The target is a DNA transposition protein from Pseudomonadota, possibly a single domain of it.

Target sequence: MNGIQLHDLPESAQNIVRLIGIGKALRLIERLGGTTFPVAKGLTRMGQARYELLAEVIGMDASDTLTAEYGGETLYVPSCKAALRRVRDRAIHTRFDAMVKGGHSANGAVAELALEHKISDRRIWDILKVLPDSQDVQQTLF

Starting minibinder: DSPYSIKELRFYIVKTEAEIKSTRAKLDRAIADSNASKAEIKALKAKLQKLIDHSFQLASAYLEKLAQQ

Co-folded model of the target and the binder:
């Protein structure tokens, strides 16, 4: 795997990357991954504390950018493992479609993907039954 | 598995992003300049794409290191 593309990331991470860049988005995942972060809309005591935490992680300019976009809302920051899982699952979907289109049987393609990703054939089938974008819905509900 | 530490990956990500920002600024100026050549614009777009691809390769390695902690 030669690297990920922007659209391989969970949708909430894609929006963060577009707003503040990949480096600061990775800092958010490192520090706040797997959380929903209430972004301050005003200068209450809690709002100021949340802004200061955000600014400590990504700097004031990026914090101002996120506040402009998400002020008064919650920001979902995916966990590192969730981001990697989405990348893997999307790669599996893409590779399976290409292999079957290129003449592999479905069972043959699954067997090859299972060896490549070091997971069971059953896990590959489970991944293929679920649309890649639908996996982000579960994380949004937490 | 990347041979770089999380600290080294962070450094290279920041450096690559600075190069993206500089290259994007050059591209924007070239597009706005009526005298800029189409070849220069095409070269800047290609450089920008290579830097973006590199940043995501570094990001992937960074995420893998974080998952190992």
């Amino acid at each position: 795997m030669n690297g990920i593309q922007l659209h391989d990331l969970p949708e909430s991470a894609q929006n963060i990357v577009r707003l503040i860049g990949i480096g600061k988005a990775l800092r958010l995942i490192e520090r706040l991954g797997g959380t929903t972060f209430p972004v301050a809309k005003g200068l209450t005591r809690m709002g100021q504390a949340r802004y200061e935490l955000l600014a400590e992680v990504i700097g004031m300019d990026a914090s101002d950018t996120l506040t402009a976009e998400y002020g008064g809302e919650t920001l979902y920051v995916p966990s590192c493992k969730a981001a990697l899982r989405r990348v893997r699952d999307r790669a599996i979907h893409t590779r399976f479609d290409a292999m079957v289109k290129g003449g592999h049987s479905a069972n043959g393609a699954v067997a090859e993907l299972a060896l490549e990703h070091k997971i069971s054939d059953r896990r590959i089938w489970d991944i293929l039954k679920v649309l890649p974008d639908s996996q982000d819905v579960q994380q949004t509900l937490f | 598995d990347s041979p770089y530490s999380i600290k080294e990956l962070r450094f290279y990500i920041v450096k690559t992003e600075a190069e993206i920002k500089s290259t994007r600024a050059k591209l924007d100026r070239a597009i706005a300049d009526s005298n800029a050549s189409k070849a220069e614009i095409k070269a800047l777009k290609a450089k920008l794409q290579k830097l973006i691809d590199h940043s995501f390769q570094l990001a992937s390695a960074y995420l893998e290191k974080l998952a190992q902690q």

All structures and outcomes here are computed predictions, and none has been checked by experiment.

Q: Binder residues Q57 and A67, both in helix 2, only graze the target, Q57 at N2 and G3, and A67 at C80, K81 and L84. What does Q57V/A67L do?

A: Predicted affinity is lower, and no reliable pose emerges. Either edit could be responsible, so the starting sequence remains the working design.

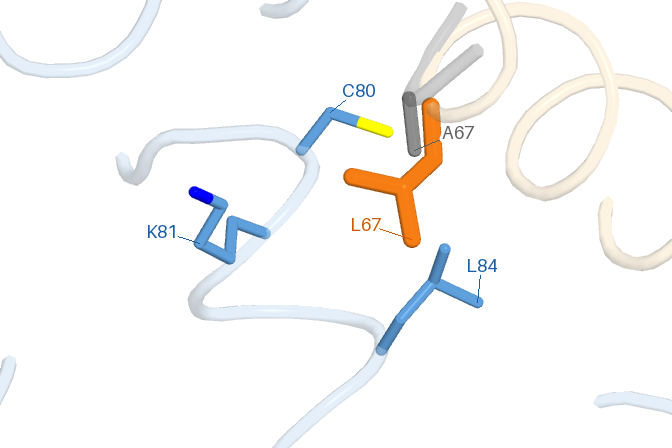
A67L beside target C80, K81 and L84, with the old side chain in gray, the new one in orange and target residues in blue. Only one of the repeated predictions is pictured each time, with dashes for its possible hydrogen bonds; the discussion ignores those that don't recur across predictions.

Q: What about A67L alone, at that same light contact with target C80, K81 and L84?

A: It is expected to hurt, again leaving the pose uncertain, and is dropped. Leucine may be too bulky for a spot so close to the target helix.

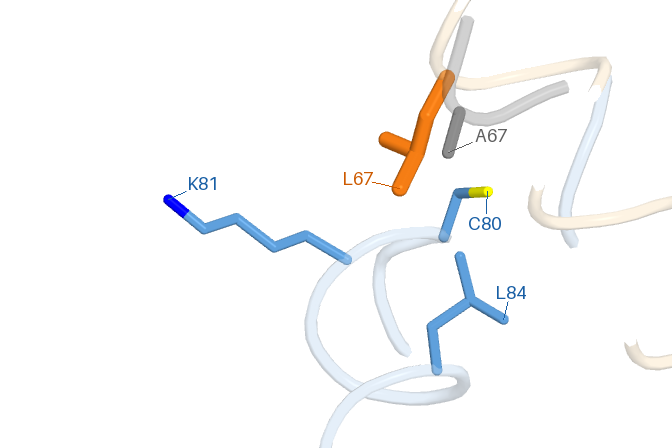
A67L with target C80, K81 and L84.

Q: Binder F56, in helix 2, rests against target I4, Q5 and L6. How does F56L fare?

A: Predicted binding is improved, and this becomes the working design. The binder shifts, bringing L56 against target V137. Binder I52 gains target V137 and Q138, and binder E17 gains target G21, while binder S60 and L63 leave target I4 and I29, respectively. The smaller, still hydrophobic side chain may let the helices settle into a better fit.

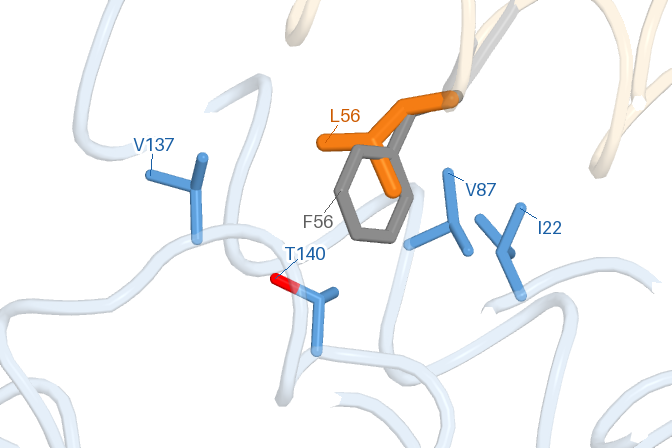
F56L with the two binders superimposed, showing target I22, V87, V137 and T140.

Q: Binder Q68, at the end of helix 2, has no stable contact with the target. What comes of Q68R?

A: Predicted binding is essentially unchanged. Arginine finds no partner either, and the edit is not kept.

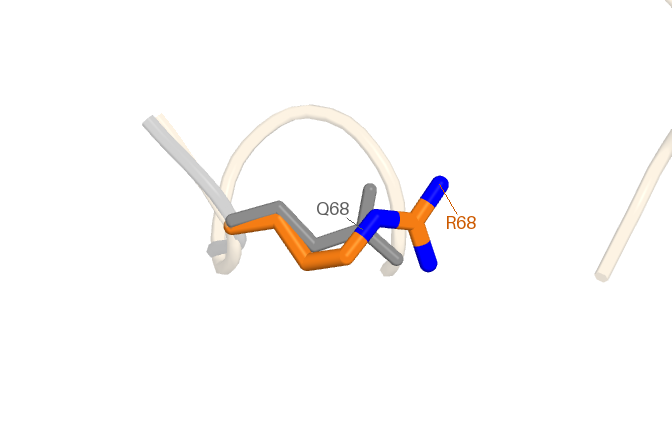
Q68R, with no target residue near enough to draw.

Q: In binder helix 1, I6 makes no lasting contact, while R10 forms a salt bridge with target E30 and lies near the like charge of target R27. What happens with I6K/R10M?

A: Predicted affinity is higher, and both edits join the working design. K6 takes over the bridge to target E30, and M10 packs against target G23 and R27, though binder I52 loses target Q138. The pair plausibly keeps the attraction while removing the repulsion, since neutral methionine can lie along the arginine's nonpolar stem. Neither edit is tested alone, so the credit cannot be divided.

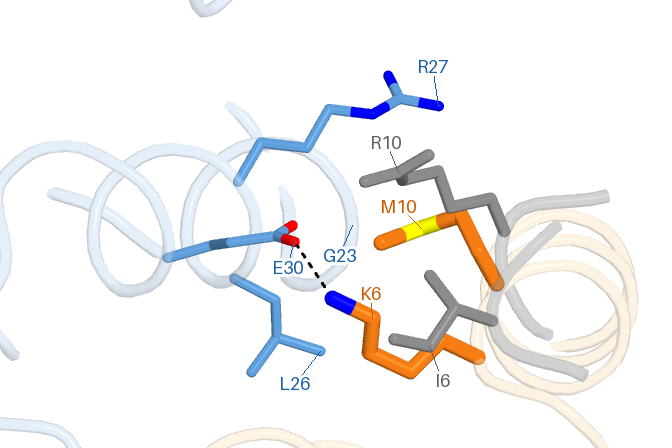
I6K/R10M with target G23, L26, R27 and E30.

Q: Binder L27, in helix 1, has no regular target contact, and binder D53, in helix 2, brushes target T94. What is the effect of L27N/D53S?

A: Predicted binding is greatly reduced, with no dependable pose, and the pair is discarded. The old contacts do not explain this. Asparagine and serine are both poor helix formers, so the binder's own fold may suffer.

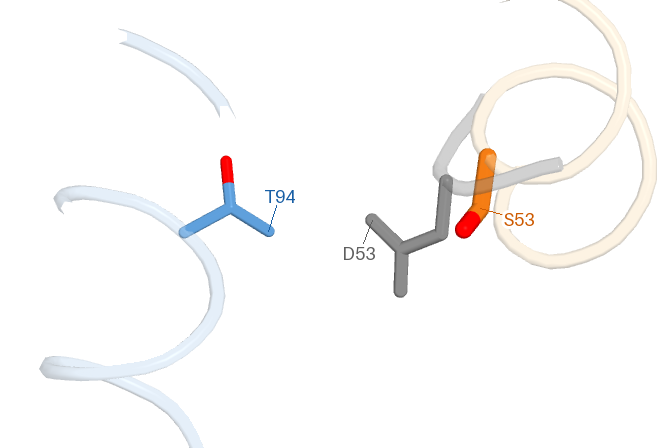
D53S with target T94.

Q: Binder K42, in helix 2, does not engage the target. How does K42Q compare?

A: The score is about level, and the working design stays as it is. Glutamine also makes no steady contact, so this charge seems to matter little to the interface.

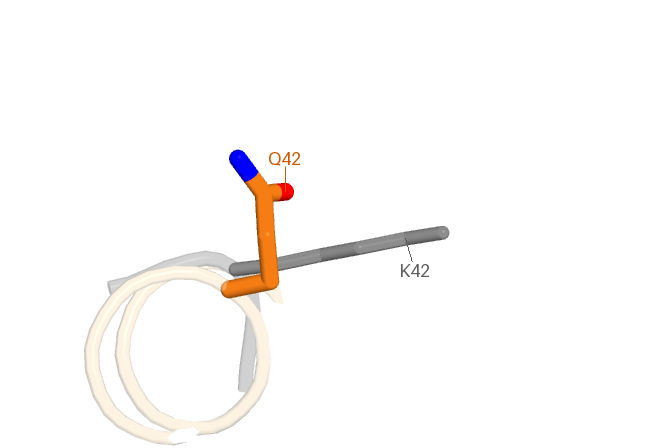
K42Q, with no target residue within drawing range.

Q: And K42Q/H54R, where binder H54 is another helix 2 residue without a target partner?

A: This is expected neither to help nor to hurt. Neither new side chain settles on the target, and neither is retained.

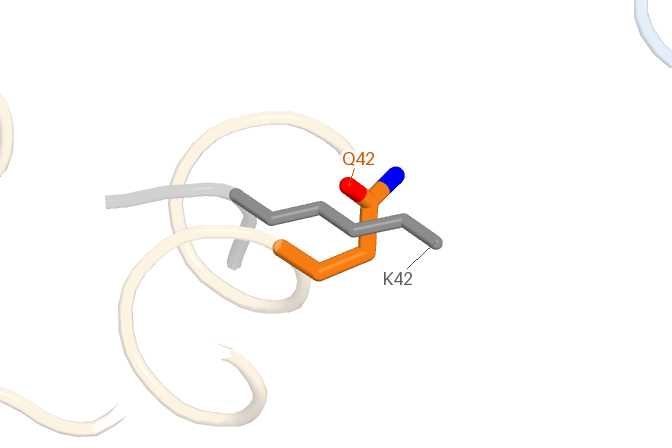
K42Q from the K42Q/H54R design, with no target residue close enough to show.

Q: In the working design, binder S60 skims target L84, V87 and R88, while binder L63, a turn further along helix 2, packs against target L26, C80, A83, L84 and V87. What does S60A/L63I do?

A: The design is inferior by the score and is set aside. A60 only grazes target L84 and V87, and I63 loses target V87 while keeping the rest of the patch. Isoleucine branches nearer the backbone and may fill this hydrophobic site less well, although S60A could also contribute.

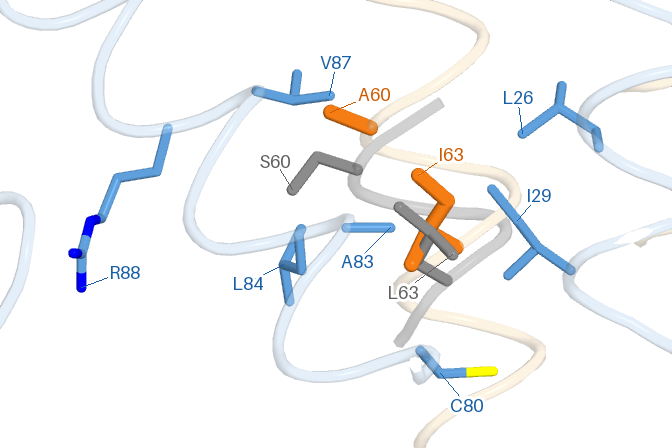
S60A/L63I with target L26, I29, C80, A83, L84, V87 and R88.

Q: Neither binder Y12, in helix 1, nor binder Q68 touches the target consistently. What follows from Y12F/Q68R?

A: Predicted affinity stays about the same. Both positions remain out of the interface, and the working design keeps its residues.

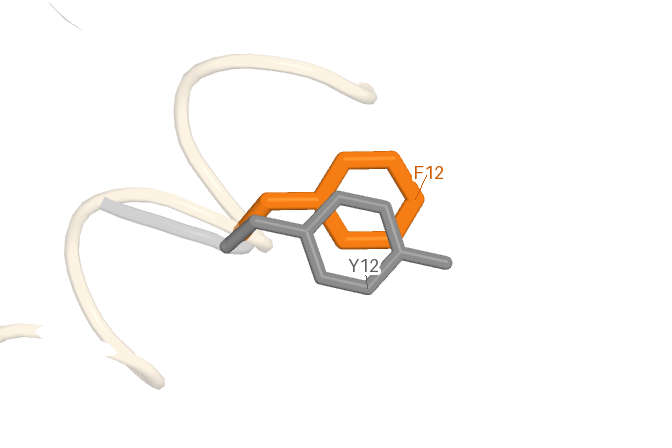
Y12F, with no target residue near enough to appear.

Q: Binder E64, in helix 2, leans on target L84. How does E64Q turn out?

A: Predicted binding is effectively unchanged, so E64 stays. Q64 touches target L84 only lightly, binder L66 loses target C80, and binder L56 picks up target L141. The negative charge appears dispensable, as suits a contact with leucine.

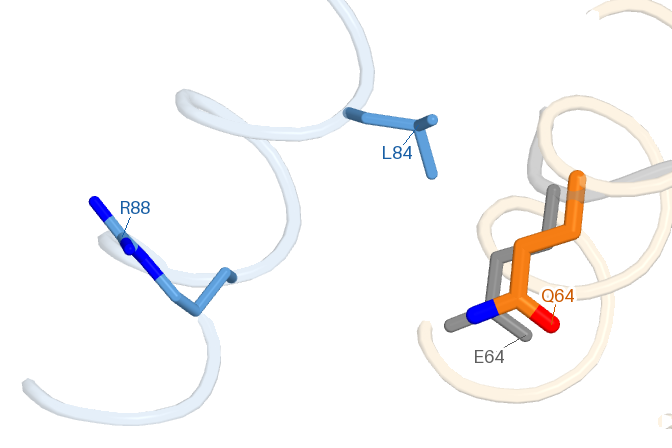
E64Q with target L84 and R88.

Q: Binder L48, in helix 2, has no steady target contact, while binder L63 sits among target L26, C80, A83, L84 and V87. What is the result of L48V/L63A?

A: Predicted affinity is much lower, no trustworthy pose is found, and the edits are rejected. Alanine probably leaves the hydrophobic site largely empty. Valine might also weaken the helix, so the loss cannot be assigned to L63A alone.

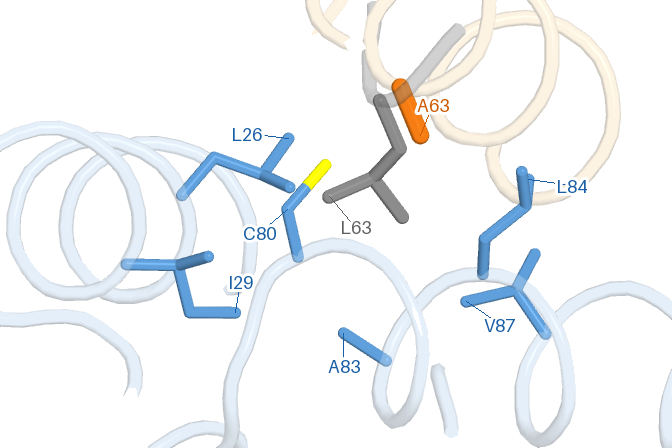
L63A with the two binders superimposed, showing target L26, I29, C80, A83, L84 and V87.

Q: How does L63I behave by itself, replacing the leucine that meets target L26, C80, A83, L84 and V87?

A: It is expected to hurt, and L63 is retained. The pose moves, leaving I63 against target I4 and L26. Binder I13, E17 and E64 lose their packing on target L26, G21 and L84, respectively. Binder I20 now meets target F142, binder L56 meets target L6, and binder S60 hydrogen-bonds to the backbone of target I4. Because the two side chains are isomers, the result suggests that shape matters here as well as hydrophobicity.

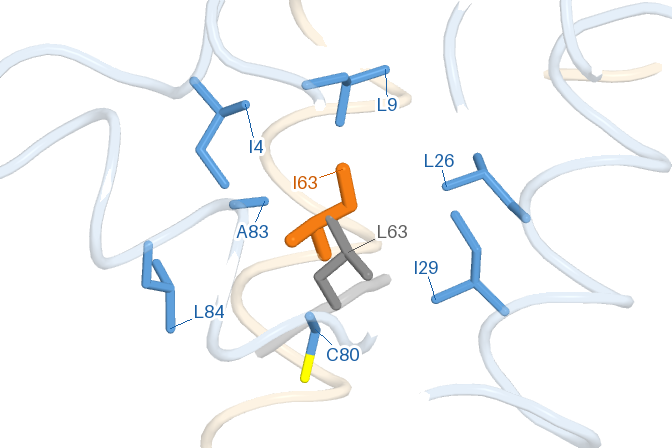
L63I with target I4, L9, L26, I29, C80, A83 and L84.

Q: Binder L48 has no target partner, and binder E64 lies against target L84. What does L48F/E64L bring?

A: Predicted binding shows no real change, and neither edit is adopted. F48 makes no stable contact, and L64 packs on target L84 as glutamate does. Extra hydrophobicity seems to add little there.

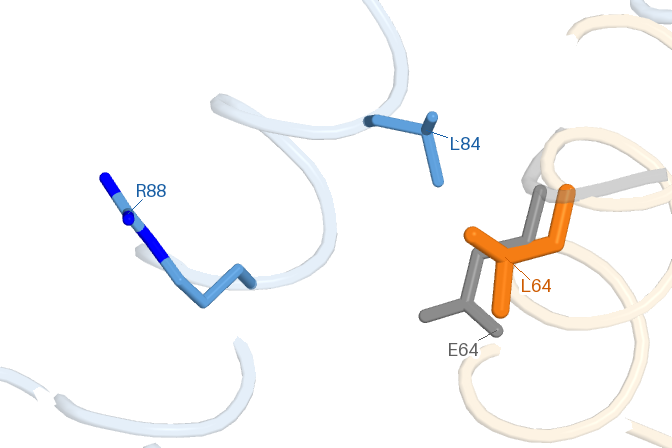
E64L with target L84 and R88.

Q: Binder R24, in helix 1, just reaches target Q139 in a loop. What about R24L?

A: The design is on a par with the working design by the score, and R24 stays. Leucine has no lasting contact, which suggests that the touch on target Q139 contributes little.

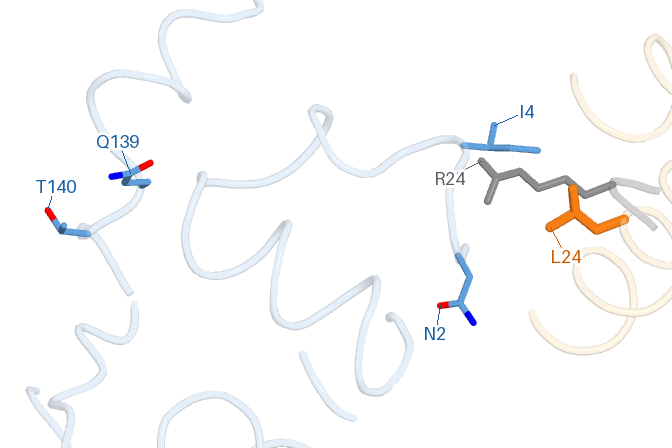
R24L with target N2, I4, Q139 and T140.

Q: In the working design's current pose, binder L56 packs against target V87, R90 and A91, and binder E64 against target L84. How does L56R/E64D fare?

A: Predicted binding is reduced, and the pair is not carried forward. The pose shifts, R56 has no steady partner, and D64 hydrogen-bonds to the backbone of target G3 and I4. Binder S60 also hydrogen-bonds to target I4 and Q5, and binder A59 meets target L6. Meanwhile, binder I13 loses target L26, and binder L63 loses target C80 and A83. Arginine probably suits neither the nonpolar surface nor the positive charge of target R90, though the shorter aspartate may share the blame.

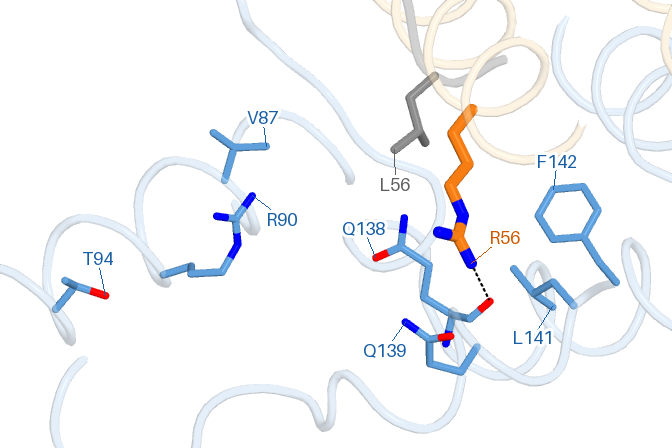
L56R with target V87, R90, T94, Q138, Q139, L141 and F142.

Q: Which design is best overall?

A: It is the one carrying I6K/R10M/F56L, which is far superior to the start by the score and has a confidently predicted interface.

Final sequence: DSPYSKKELMFYIVKTEAEIKSTRAKLDRAIADSNASKAEIKALKAKLQKLIDHSLQLASAYLEKLAQQ

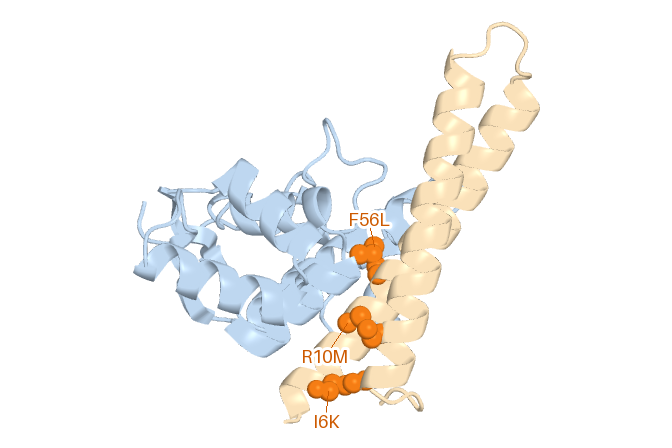
The whole final complex, with the target in pale blue, the binder in pale orange and side chains that differ from the start as orange spheres.

Q: What does this target want from a binder?

A: The predictions favor hydrophobic side chains of the right shape on helix 2. Leucine at binder position 63 fills the patch formed by target L26, C80, A83, L84 and V87, and leucine at 56 covers target V87, R90 and A91. Around them, binder A59 packs on target I22, binder L66 on target E30 and C80, and binder Y62 on target L26, with a hydrogen bond to target E30. Position 64, against target L84, tolerates glutamate, glutamine or leucine.

On helix 1, the predictions favor lysine at 6 to pair with target E30, together with neutral methionine at 10 against target G23 and R27. Binder I13 rests on target L26, and binder E17 hydrogen-bonds to the backbone of target I22 and G23, although neither is varied here.

They argue against leucine at 67, isoleucine at 63 and a return to phenylalanine at 56. L48V/L63A, L27N/D53S and L56R/E64D are also best avoided, with the evidence applying to each pair as a whole. The edits tried at binder positions 12, 24, 42, 54 and 68 leave predicted binding about the same.